The target was a bacterial DUF5615 domain-containing protein, or possibly one domain of it. Its binding site lay along the face of a helix and a neighbouring strand.

Target sequence: MLALYLDEDSMDQSLVAALRARGVDVITATEAGMLGRSDSEQLDYATGQGRMLYTFNRGDFYRLHTQYLTEGKSHRGIILAPQQRYSIGEQLRQILDLISVKTIEQMENNVEFIKG

Starting design, a helical minibinder of 63 residues: MSFKELEKLMDRVARQLKENFSKEEFKELLRQMLENALKRQPFDPKDIEELYKRLAKKYWGDQ

The target helix presented Arg58, Gly59, Tyr62, Arg63, Thr66, Gln67, Leu69, Thr70 and Glu71, and the strand added Asn110, Val111 and Phe113. All structures and changes in binding described here were computed, not measured. Each variant was made from, and compared with, the best design up to that point, called the working design.

## Variant 1: positions 9, 17, 32 and 52

Together, the binder substitutions Leu9 to Ile, Leu17 to Met, Gln32 to Leu and Tyr52 to Arg increased the predicted affinity. Positions 9 and 17 still lay against target Leu69 and Tyr62, respectively. Leu32 stayed against target Arg63 without the glutamine's hydrogen bond, and position 52 made no lasting contact either way. Elsewhere, binder Met1 reached target Thr70, while binder Arg12 and Val13 gained hydrogen bonds with target Asn110 and Tyr62. No single substitution could be credited, and all four entered the working design.

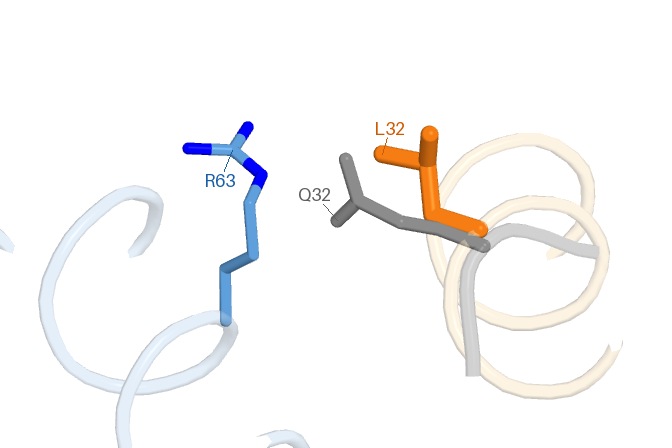
Gln32 to Leu beside target Arg63, with the old side chain in gray, the new one in orange and the target in blue. Here and below, any dashes link polar atoms that lie close in one sampled model; the discussion ignores those that don't recur across predictions.

## Variant 2: position 16

For Gln16 to Tyr, the predicted verdict was a greatly impaired binder. The glutamine had rested against target Tyr62 and Phe113, hydrogen bonding to Tyr62 and the backbone of Val111. With tyrosine, the binder could not be placed reliably on the target. The rigid ring probably fitted poorly in a space that suited a slender, flexible side chain.

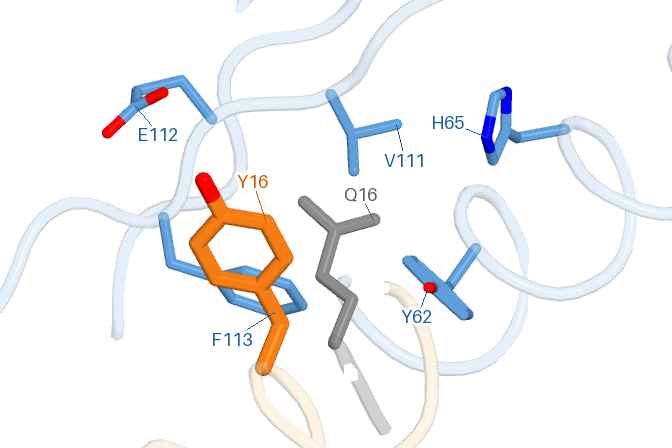
Gln16 to Tyr among target Tyr62, His65, Val111 and Phe113.

## Variant 3: position 12

With Arg12 changed to Lys, the binder was predicted to match the working design. Lysine, also long and positively charged, preserved the hydrogen bond to target Asn110, which may explain the tolerance. The substitution was not adopted.

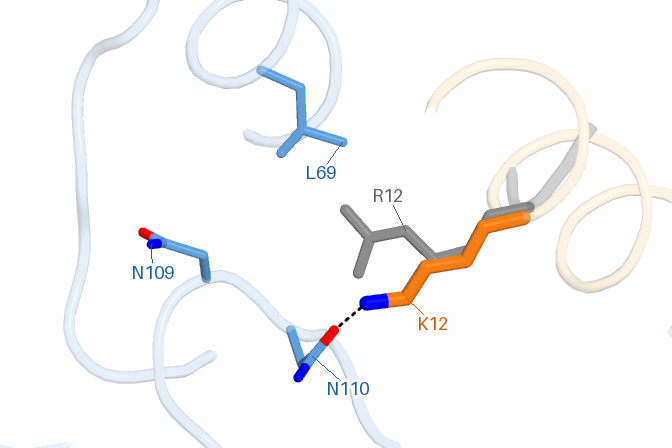
Arg12 to Lys near target Leu69, Asn109 and Asn110.

## Variant 4: position 12

The computed effect of Arg12 to Glu was a reduction in binding. The hydrogen bond to target Asn110 disappeared, and the shorter, negatively charged side chain found no lasting partner. Losing a contact with nothing in exchange was the likely cost, and the working design stood.

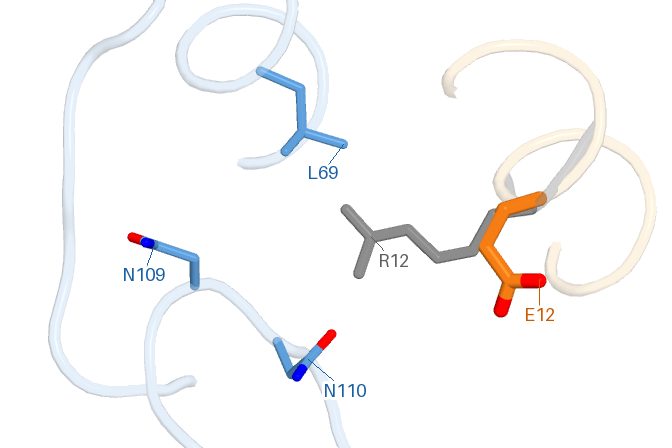
Arg12 to Glu near target Leu69, Asn109 and Asn110.

## Variant 5: position 17

Changing Met17 to His loosened the binder's predicted grip. Both side chains touched target Tyr62, but a polar, rigid imidazole may have covered that ring less well than methionine did. Binder Met33 also lost target Thr70, and new contacts from binder Arg12 to target Leu69 and Asn109, and from binder Leu29 to target Thr66, evidently did not compensate. Met17 was retained.

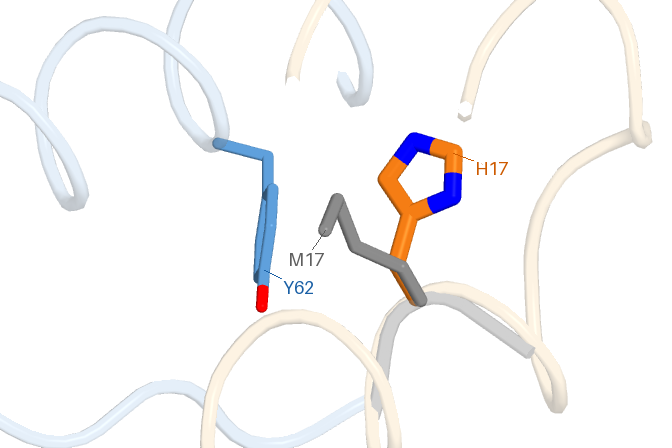
Met17 to His beside target Tyr62.

## Variant 6: position 32

Returning Leu32 to Gln was expected to leave binding about the same. Leucine had leaned on target Arg63, whereas glutamine only grazed it. This reversal suggested that the gain in the first variant owed little to Leu32, which nevertheless stayed in the working design.

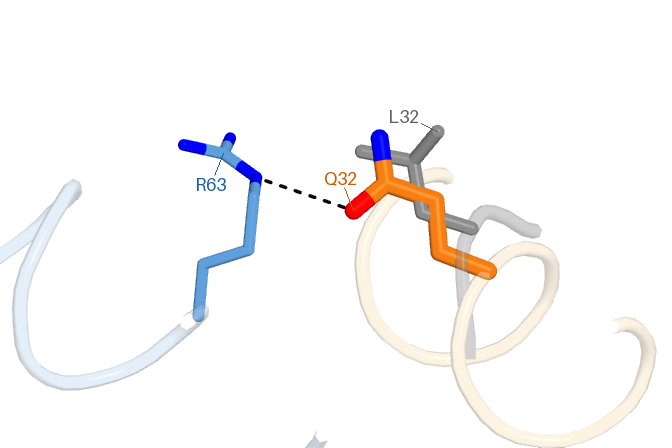
Leu32 to Gln beside target Arg63.

## Variant 7: positions 19, 21, 29 and 40

The combination of Glu19 to Asp, Phe21 to Leu, Leu29 to Gln and Arg40 to Tyr sharply decreased the predicted affinity. Phe21, in a binder loop, had nestled against target Arg58, Tyr62 and Phe113, but leucine merely brushed Tyr62. Position 19 lost a marginal contact with target Lys115, and position 29 shifted from target Arg63 to Tyr62. Tyr40 touched target Glu71 without the former salt bridge, while binder Gln41 gained a hydrogen bond to the backbone of target Thr70. The lost aromatic packing was a plausible cause, although it was not isolated. None of the four was kept.

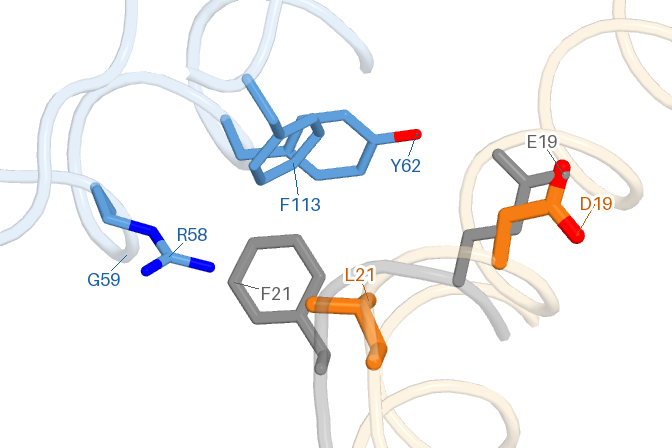
Phe21 to Leu and Glu19 to Asp, with target Arg58, Gly59, Tyr62 and Phe113.

## Variant 8: position 16

The Gln16 to Ser variant was judged, in prediction, a much poorer binder. Serine made only glancing contact with target Tyr62 and Phe113 and formed none of the glutamine's hydrogen bonds. The bond from binder Arg12 to target Asn110 was lost too. Polarity alone seemed insufficient without the length to reach the target, and Gln16 remained.

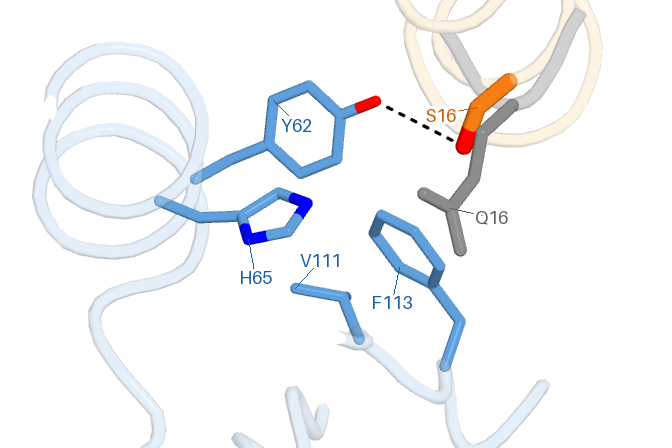
Gln16 to Ser among target Tyr62, His65, Val111 and Phe113.

## Variant 9: position 40

With Arg40 to Asn in place, modelled binding was level with that of the working design. Asparagine still touched target Glu71 but, being neutral, formed no salt bridge. Binder Ala37 and Gln41 gained contacts with target Thr70, so either these offset the loss or the bridge contributed little. Arg40 was kept.

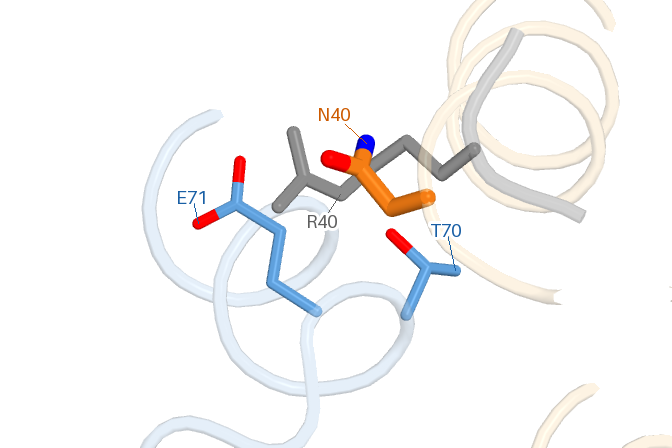
Arg40 to Asn near target Thr70 and Glu71.

## Variant 10: position 12

The predicted effect of Arg12 to Tyr was an improvement in binding. The side chain exchanged its hydrogen bond with target Asn110 for packing against target Leu69. Binder Ile9, Leu29 and Met33 gained contacts with target Thr70, Gly59 and Tyr62, respectively. Meanwhile, binder Gln16 lost its bond to the backbone of target Val111, and binder Met33 and Arg40 lost packing against target Thr70 and Glu71. Covering a nonpolar leucine with an aromatic ring, along with these adjustments, apparently outweighed the losses. Tyr12 joined the working design.

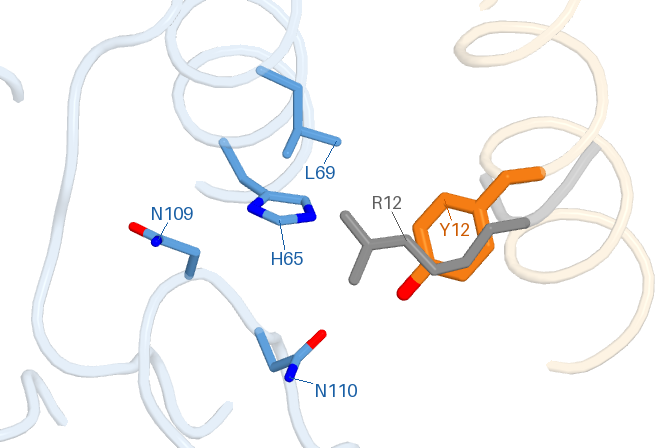
Arg12 to Tyr near target His65, Leu69, Asn109 and Asn110.

## Variant 11: position 21

The modelled grip of the Phe21 to Trp variant loosened greatly. Tryptophan met target Arg58, Tyr62 and Phe113 just as phenylalanine had, so the contacts did not explain the result. The larger indole may have been hard to accommodate, and Phe21 stayed.

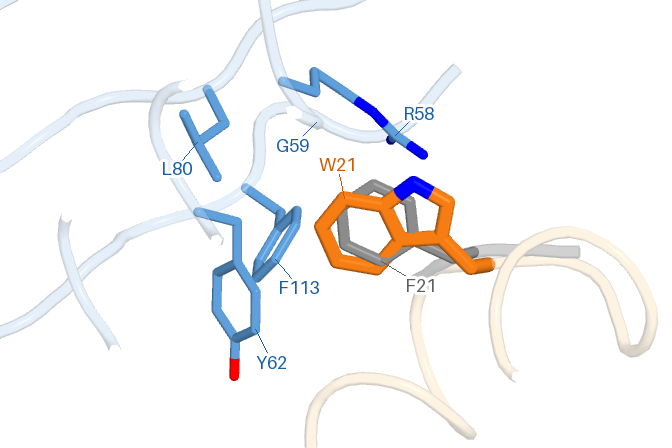
Phe21 to Trp among target Arg58, Gly59, Tyr62, Leu80 and Phe113.

## Variant 12: position 36

Introducing Asn36 to Asp was expected to make binding tighter. On the binder's second helix, a hydrogen bond to target Gln67 gave way to a salt bridge with target Arg63. Binder Glu25 also formed a salt bridge with target Arg58, and binder Phe21 and Arg40 gained packing against target Gly59 and Glu71, although binder Leu29 left Arg63. Aspartate is nearly the same size as asparagine, so the benefit probably came from placing a negative charge by the target's arginine. Asp36 was carried forward.

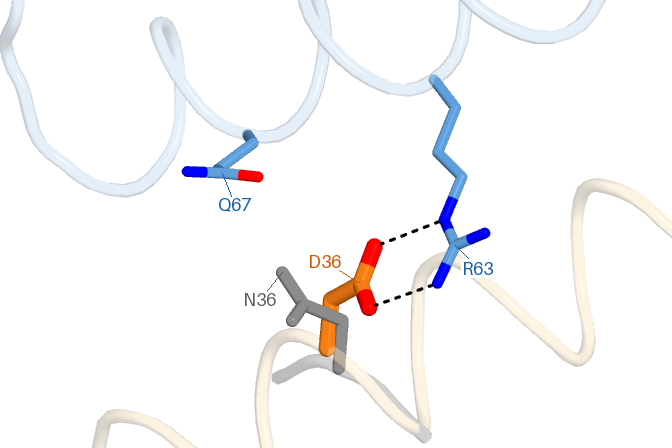
Asn36 to Asp near target Arg63 and Gln67.

## Variant 13: position 28

The Glu28 to Lys substitution did not appreciably alter the predicted affinity. Neither side chain engaged the target consistently, which presumably explained why even a charge reversal on the second helix was tolerated. The working design was unchanged.

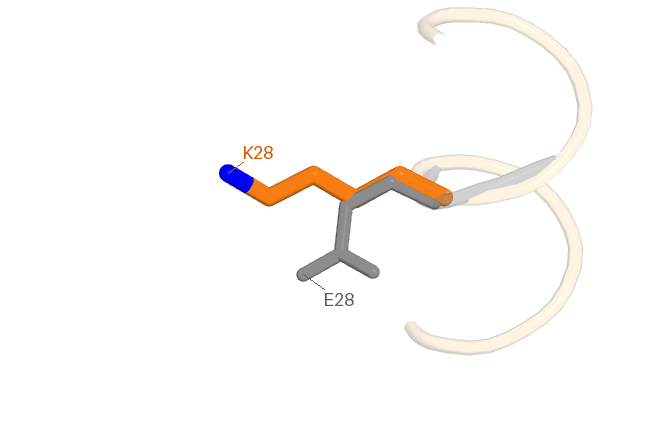
Glu28 to Lys, with no target residue near enough to be drawn.

## Variant 14: position 33

For Met33 to Gln, the computed verdict was an equivalent binder. Methionine had spanned target Tyr62, Arg63 and Thr66. Glutamine gave up Tyr62 but added a hydrogen bond to Thr66, while binder Phe21 lost touch with target Gly59. The polar bond may have balanced the lost packing, and Met33 was retained.

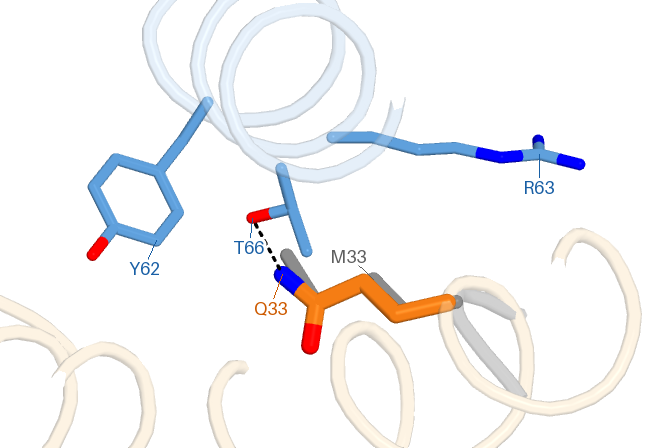
Met33 to Gln beside target Tyr62, Arg63 and Thr66.

## Variant 15: positions 13, 16, 32 and 33

With Val13 to Leu, Gln16 to Arg, Leu32 to Gln and Met33 to Gln in place, the binder roughly matched the working design in predicted binding. Leu13 kept the valine's contacts with target Tyr62 and Thr66, reached Leu69 and added a backbone hydrogen bond with Tyr62. Arg16 lost target Tyr62 but stayed against Phe113 and bonded to the backbone of Val111. Gln32 still touched target Arg63, Gln33 traded some packing for a hydrogen bond to target Thr66, and binder Tyr12 gained one to target Asn110. A long, flexible hydrogen bond donor thus seemed acceptable at position 16, though gains elsewhere could have hidden a cost. The set was not adopted.

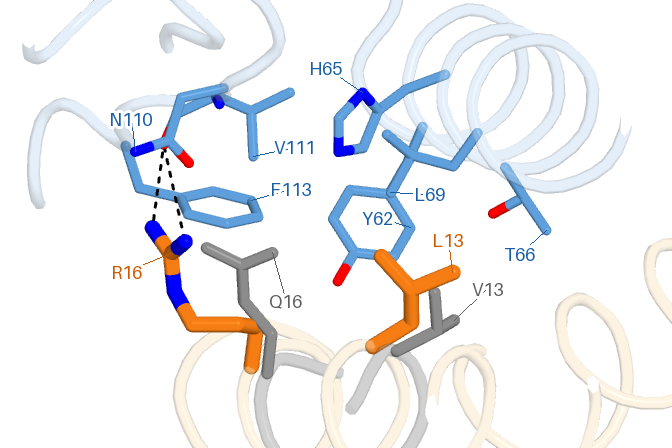
Val13 to Leu and Gln16 to Arg, with target Tyr62, Thr66, Leu69, Val111 and Phe113.

## Variant 16: positions 12, 17, 32 and 33

The joint effect of Tyr12 to Asn, Met17 to Val, Leu32 to Met and Met33 to Ala was a large reduction in predicted binding. Asn12 no longer reached target Leu69, and Ala33 only skimmed target Thr66 and Thr70, giving up the methionine's broad coverage. Val17 and Met32 maintained contact with target Tyr62 and Arg63. Binder Leu29 and Ala37 gained contacts, but binder Ile9, Gln16 and Glu25 lost theirs with target Thr70, Phe113 and Arg58. Shrinking several side chains at once probably left the interface underfilled, though no single substitution could be blamed. All four were discarded.

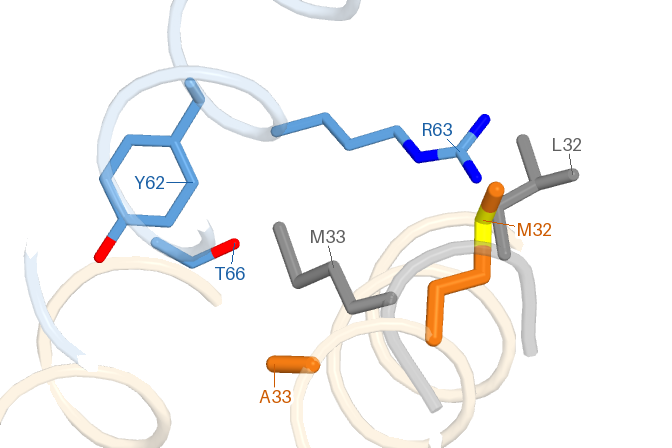
Met33 to Ala and Leu32 to Met beside target Tyr62, Arg63 and Thr66.

## Variant 17: position 13

Changing Val13 to Met loosened the predicted grip on the target. Methionine kept the contacts with target Tyr62 and Thr66, extended to His65 and Leu69, and added a backbone hydrogen bond with Tyr62. These additions did not explain the decline, though confining a longer, flexible side chain may have carried a cost. Val13 was retained.

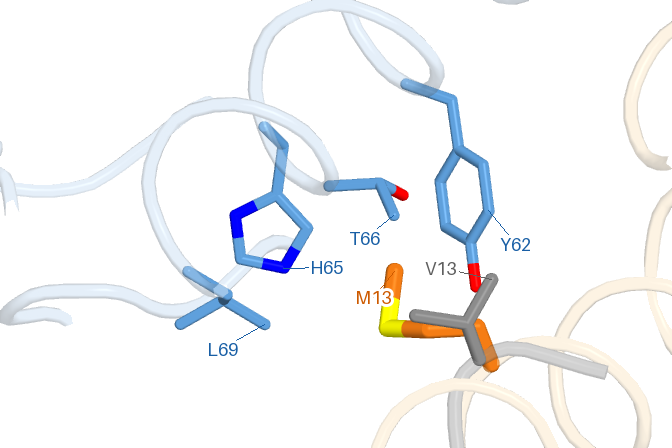
Val13 to Met among target Tyr62, His65, Thr66 and Leu69.

## The final design and what the target favored

The best design overall carried Leu9 to Ile, Arg12 to Tyr, Leu17 to Met, Gln32 to Leu, Asn36 to Asp and Tyr52 to Arg. It was predicted to bind far better than the starting design, through a confidently modelled interface.

Final sequence: MSFKELEKIMDYVARQMKENFSKEEFKELLRLMLEDALKRQPFDPKDIEELRKRLAKKYWGDQ

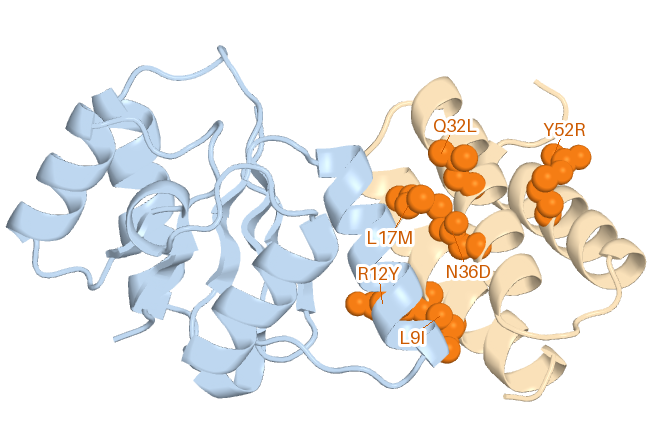
The final complex, with the target in pale blue, the binder in pale orange and the side chains that differ from the start as orange spheres.

The predictions favored a closely fitted cluster around target Tyr62, formed by binder Val13, Gln16, Met17, Phe21 and Met33, with Gln16 and Phe21 also covering target Phe113. Position 21 did best with phenylalanine, position 13 with a compact aliphatic side chain and position 17 with a flexible nonpolar one. Position 16 appeared to need reach, flexibility and hydrogen bonding. Around this core, the predictions favored an aromatic ring at position 12 against target Leu69 and a negative charge at position 36 facing target Arg63. Position 33 accepted methionine or glutamine, both long enough to lie against target Thr66, and positions 28, 32 and 40 tolerated the single substitutions tried.

The predictions disfavored tyrosine or serine at binder position 16, tryptophan at 21, histidine at 17, methionine at 13, glutamate at 12, and shrinking several interface side chains together. Additional contacts did not by themselves improve predicted binding, which seemed to depend more on suiting each side chain's size and chemistry to the surface it faced.